# Designing a minibinder for an Ea22-like protein

A protein surface that mixes exposed β-strands with oily and charged side chains poses a twofold chemical problem. A binder must replace the hydrogen bonds that water makes to the backbone, and it must cover nonpolar groups without stranding a charge. Here such a surface belonged to an ead/Ea22-like family protein from Enterobacteriaceae. All structures and outcomes below were computed by structure prediction, and real binding may differ.

Target sequence: MSNIDKRALRKAAMHAKTEDDWGCDADNFHDKATPDAVLALLDELEAAEKRIAELEAEKETLRPVGVMSEGAFRRLENSESRFIALWPRPGIYLPRKRPDDGVIVYARTAAGIGVKGE

Starting binder, 64 residues: SHHHRRMILPLYQDEYDGDYYAEKNGRYYRIYFDGVDPEGYPPSYPEKPENLRPIGTLVIEAPQ

Predicted starting complex, target first:
């Protein structure tokens, strides 16, 4: 549905907002801003709003799966790690202390991660 | 500022043994979830497991 020439429509609108000779720029804008063009822009806006809502909902399905230190994060970022070791997320009992500077690690999956304690 | 550093990595599960892996730059990292002692761990880059199934993404987001 995005076959509207948005650049041409913007240009025509800008020219129509300024003083023109004999109203030619206003007539050109009205020729380009047809009901069909306006409806197509509205459909595009509604589709974009729907996509934003879907992305926001995806963000809400992120599940915490563990914690790593900031140092571990930097080592992984710099390709210096050999594996990814996570502490259980806050609220799970541990015999060892979590890193004080912990970075929460999330997963986005269709199904939950089979982590012990969940 | 509100800049944050993050990594978004493809997440896999091995269909044979159920272990989890994240991929970064063509390398596969086994994920351990139990606060494993790094000193006692038998760490090497694993060979790419043949039976990895993509299951989503791992998102790691550090504050600035």

The binder's third strand paired with the target's backbone at I84 and L86, and its fourth at Y106 and R108. Its first and second strands met a target helix carrying F73, L76 and E77. Each variant added three mutations to the baseline, the best binder so far, and was carried forward only if it was predicted to bind better.

## The helix contact and the paired strands

The binder bearing R6→L, K24→L and E61→V was predicted to engage the target more tightly than the starting design, and it became the baseline. Binder L24 gave up lysine's hydrogen bonds to target E77 and S79 but still rested on target L76. Binder V61 lay against target Y106, whereas the glutamate had only grazed the target, and L6 made no lasting contact. Nonpolar side chains plausibly suited these oily neighbours, though no single mutation could be credited.

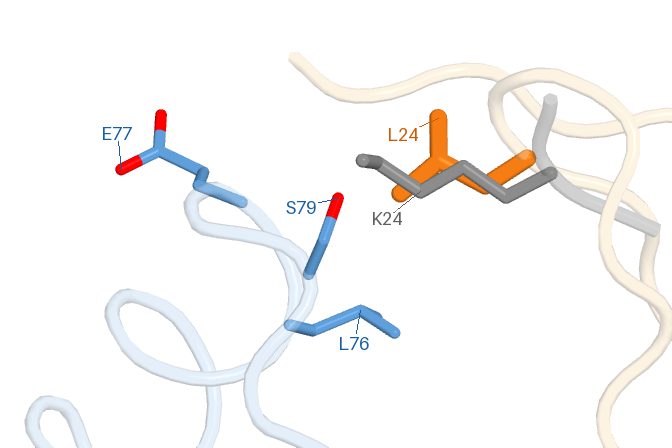
Binder K24→L beside target L76, E77 and S79, with the old side chain gray, the new one orange and target residues blue. The close-ups each come from a single predicted structure, whose polar contacts are dashed; only those that persist from model to model count as bonds in the text.

With L9→Q, I31→F and Y32→L, predicted binding worsened sharply. Binder position 32 kept its backbone hydrogen bonds but traded packing on target F83 for the smaller A85. Binder F31 still touched target I84 and L86, while position 9 lost a marginal contact. The missing aromatic partner for F83, or a poor fit of the bulkier F31, may have been responsible.

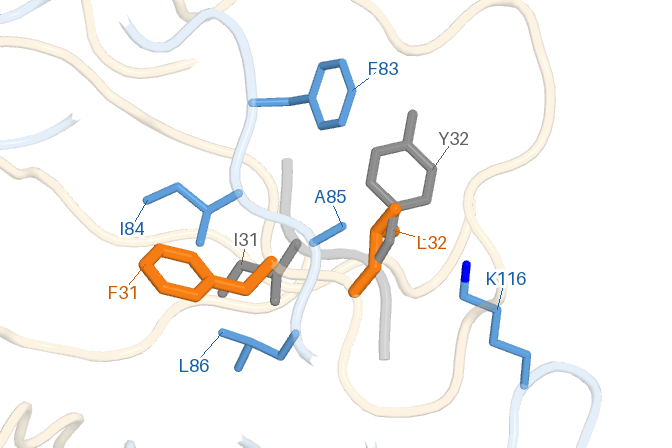
Binder Y32→L and I31→F near target F83, I84, A85 and L86.

The T57→E, V59→I and V61→E mutations spared predicted affinity. Binder E57 formed a salt bridge with target R108, I59 added packing on that arginine, and E61 hydrogen-bonded to target Y106. Backbone pairing persisted, which may explain the tolerance. Since glutamate returned to position 61 without net cost, valine there did not appear essential.

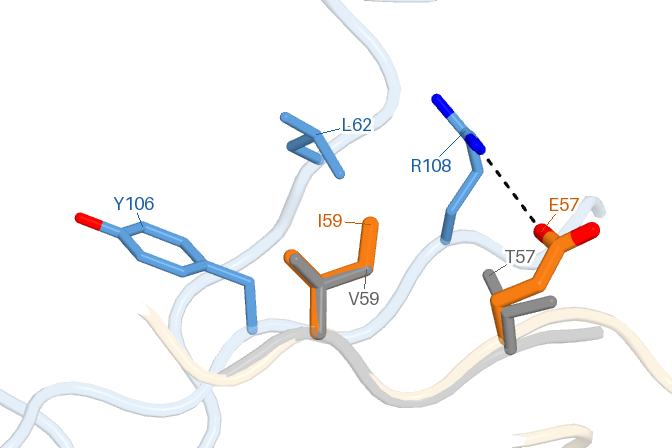
Binder V59→I and T57→E with target L62, Y106 and R108.

When R27→K, I31→V and T57→R were introduced, modelled binding weakened. Binder V31, one carbon shorter than isoleucine, reached target I84 but no longer L86. Binder R57 lost threonine's side-chain hydrogen bond to target R108 and brought a like charge near it. Either change could have hurt, whereas position 27 hardly touched the target before or after.

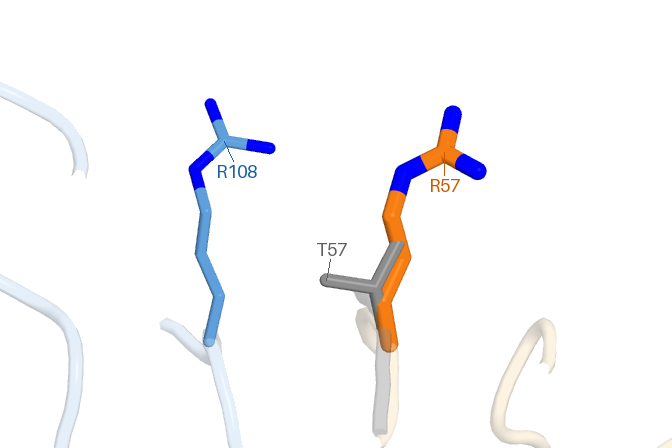
Binder T57→R beside target R108.

The binder bearing L24→Q, R30→N and I31→S was predicted to engage the target far less tightly than the baseline. No reliable bound arrangement emerged, so its contacts could not be read. Two side chains that had covered target L76, I84 and L86 had become polar, a plausible cause of the loss.

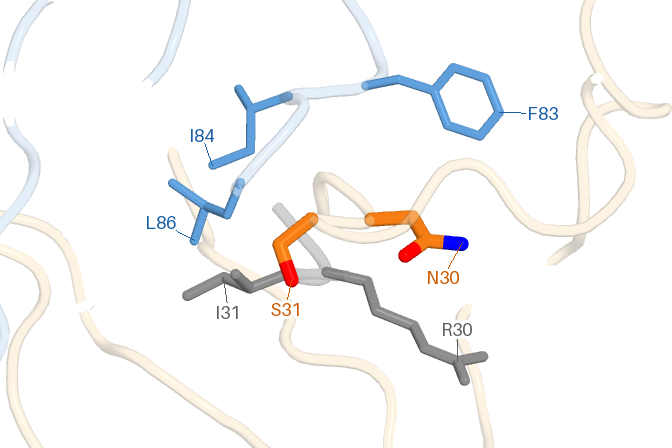
Binder I31→S and R30→N with target F83, I84 and L86.

Predicted binding held with R5→S, V59→A and I60→F. Binder S5 lost arginine's contacts with target F73 and E77, and A59 no longer reached target L62. The larger F60 kept target F73 and V105 and added M68, L76 and I84. This wider nonpolar contact may have offset the losses.

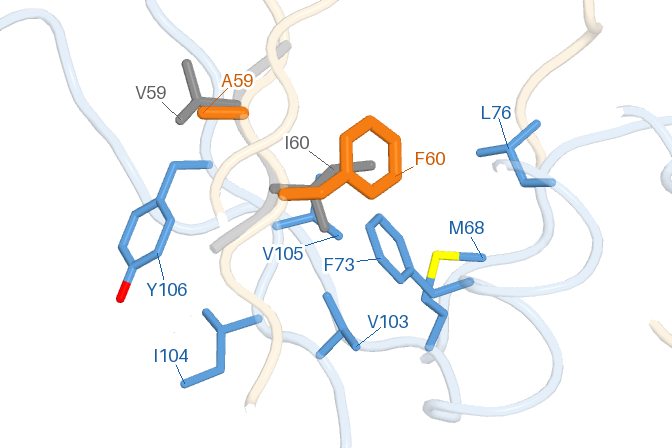
Binder I60→F and V59→A with target M68, F73, L76, V105 and Y106.

## The loops and flanking strands

The L11→R, L24→Q and P43→E mutations compromised predicted affinity. Binder R11 gained a salt bridge to target E118, but Q24 only brushed target L76, and position 43 remained peripheral. Binder Y20 and F33 also lost their packing on target I113 and V65, respectively. The new charge pair apparently could not repay the lost nonpolar contacts.

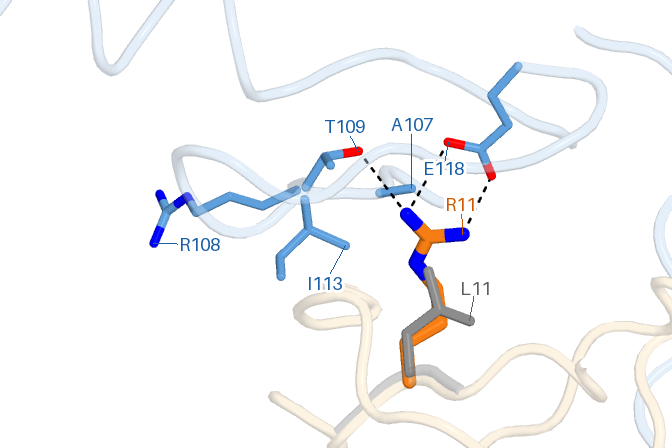
Binder L11→R near target A107, I113 and E118.

Introducing F33→P, D34→A and Y41→A weakened modelled binding. The ring of binder F33 had spanned target V65, L86 and I113, whereas proline scarcely reached L86. Binder A34 gained contact with target L86 and W87, and position 41 contributed little in either form. Losing the ring, perhaps together with proline's constraint on the loop, was the likeliest explanation.

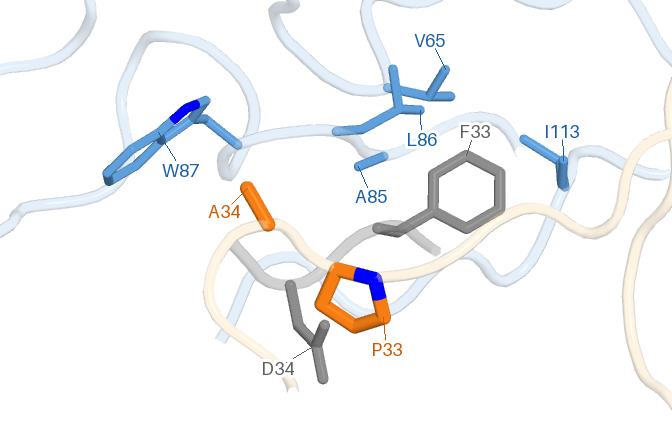
Binder F33→P and D34→A with target V65, L86, W87 and I113.

The binder bearing D17→M, V36→I and P43→I was expected to engage the target about as tightly as the baseline. Binder I43 settled against target F83, but I36 merely skimmed target A85, and position 17 stayed out of contact. Extra nonpolar bulk in these loops brought no net benefit.

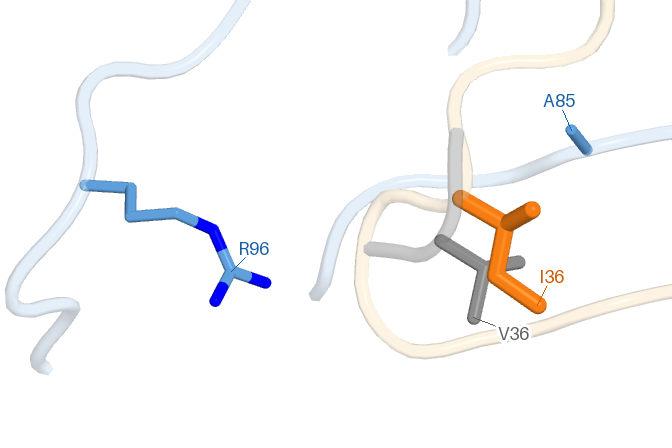
Binder V36→I near target A85 and R96.

With R5→N, V36→N and Y41→L, predicted binding again held. None of the new side chains touched the target consistently. Binder R5 had now twice surrendered its salt bridge to target E77 without net penalty, perhaps because its removal also relieved repulsion from target R74.

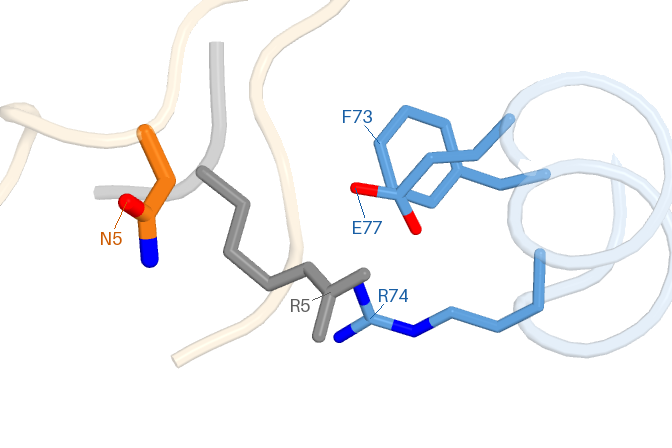
Binder R5→N beside target F73, R74 and E77.

The M7→F, D34→L and E39→Q mutations had little effect on computed affinity. Binder F7 matched methionine's contacts with target F73 and E77, and position 39 remained uninvolved. Binder L34 lay across target A85, L86 and W87, but F33 lost target V65 and G35 lost its backbone bond to L86. The loop seemed to exchange one set of contacts for another.

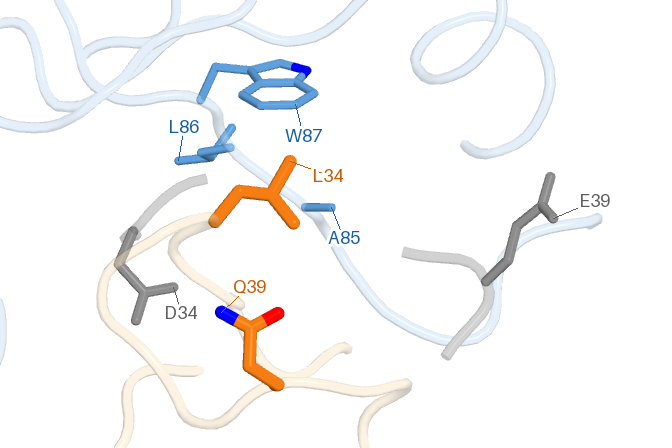
Binder D34→L and E39→Q, shown with target A85, L86 and W87.

When D17→E, A22→H and R27→L were introduced, predicted binding weakened. Binder E17 gained a salt bridge to target K116, and H22 pressed against target F83 and I84, while position 27 lost its faint contacts. However, binder L24 and Y29 both left target L76. The histidine, much larger than alanine, may have displaced these neighbours.

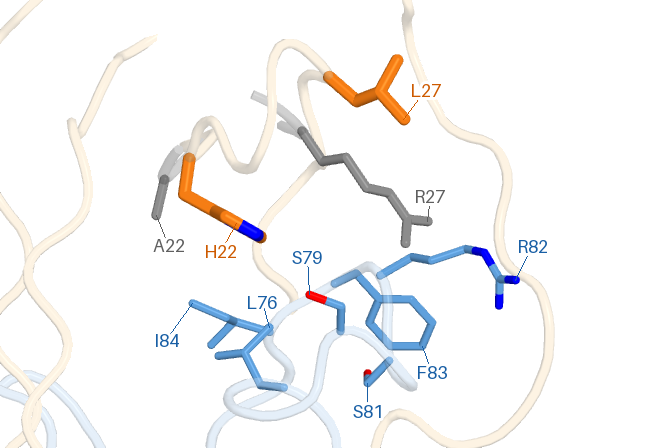
Binder A22→H and R27→L near target L76, S81, F83 and I84.

The binder bearing P38→D, S44→L and L58→I matched the baseline in predicted binding. Binder D38 and its neighbour D37 formed salt bridges with target R75, and I58 added target A107 to its contact with V105. Binder position 44 lost a backbone bond to target R82, and I55 left target T109. Gains and losses may have cancelled.

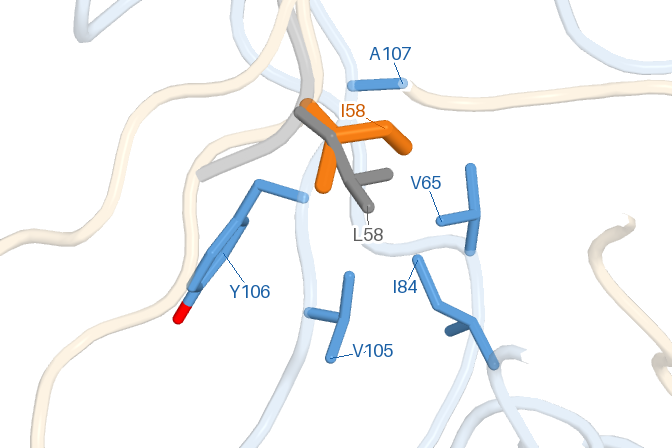
Binder L58→I with target V105, Y106 and A107.

Modelled binding held with M7→L, G35→D and I55→V. Binder L7 still covered target F73, though no longer E77. Binder D35 lost glycine's backbone bonds to target L86 and R96, and V55 drew back from target T109. These contacts appeared dispensable.

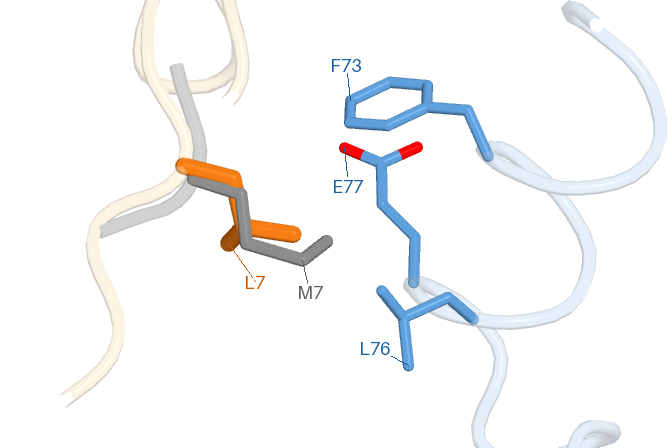
Binder M7→L beside target F73, L76 and E77.

The N25→D, I31→N and P38→F mutations severely compromised predicted affinity. The binder took a different pose, with N31 off the target, F38 on target L86 instead of F83, and D25 hydrogen-bonded to target S79. An amide would poorly replace isoleucine against target I84 and L86. All four variants that altered binder I31 fared worse, which implicated that residue without isolating it.

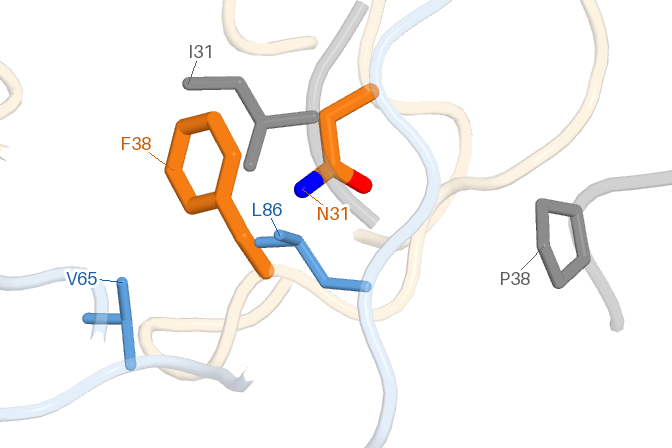
Binder P38→F and I31→N near target V65 and L86, with the old binder laid onto the new pose.

When H4→F, G35→Q and V36→D were introduced, predicted binding improved greatly, and this variant became the baseline. Binder F4 made no sustained contact, Q35 kept the backbone bond to target L86 but not the bond to R96, and D36 only grazed target W87, L94 and R96. Nearby, binder Y32 gained target A85, and D34 bonded to the backbone of target K116. These contacts did not explain so large a gain. Replacing flexible glycine and placing an acid near target R96 may have settled the loop.

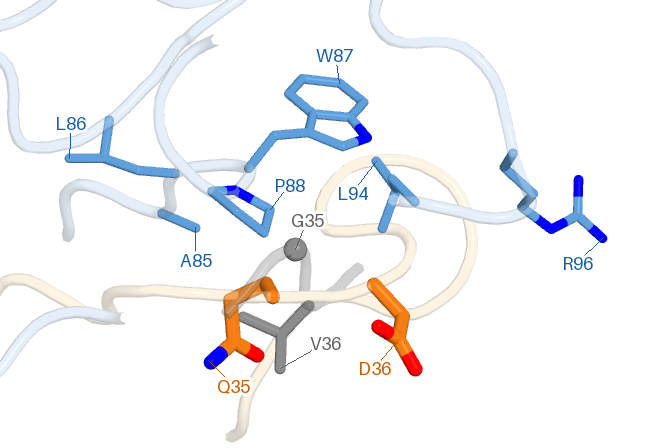
Binder G35→Q and V36→D with target L86, W87, L94 and R96.

## The whole interface

The best design carried H4→F, R6→L, K24→L, G35→Q, V36→D and E61→V, and was predicted to bind far better than the starting binder. In its confidently modelled interface, binder D37 and E39 formed salt bridges with target R96 and R75, respectively.

Final binder: SHHFRLMILPLYQDEYDGDYYAELNGRYYRIYFDQDDPEGYPPSYPEKPENLRPIGTLVIVAPQ

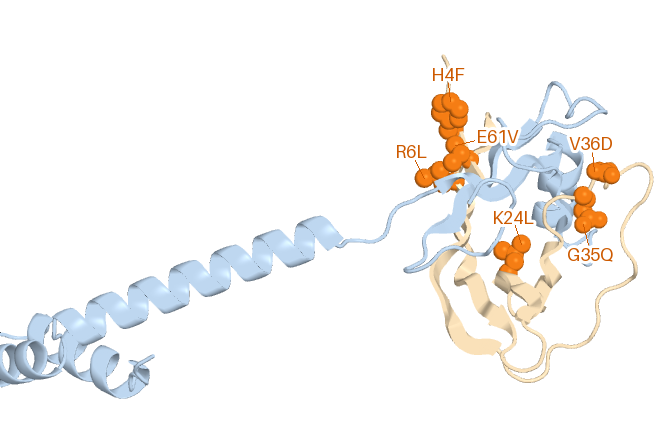
The final complex, with the target pale blue, the binder pale orange and side chains that differ from the start as orange spheres.

The predictions favored a binder that paired its backbone with the target at I84 and L86 and along I104 to R108, then covered the adjacent nonpolar surface. The preferred binder residues were isoleucine at 31 against target I84, aromatic rings at 32 and 33 against target F83 and the V65, L86 and I113 cluster, and leucine at 24 beside Y29 on target L76. Binder positions 7 and 60 accepted more than one large nonpolar side chain over target F73. Glutamine at 35 and an acidic loop near target R75 and R96 accompanied the best result, although added salt bridges did not reliably help.

Because mutations came in groups, each preference remained an inference. The predictions argued against replacing binder I31, removing the rings at 32 or 33, or introducing glutamine at 24, bulk at 22 or a positive charge facing target R108.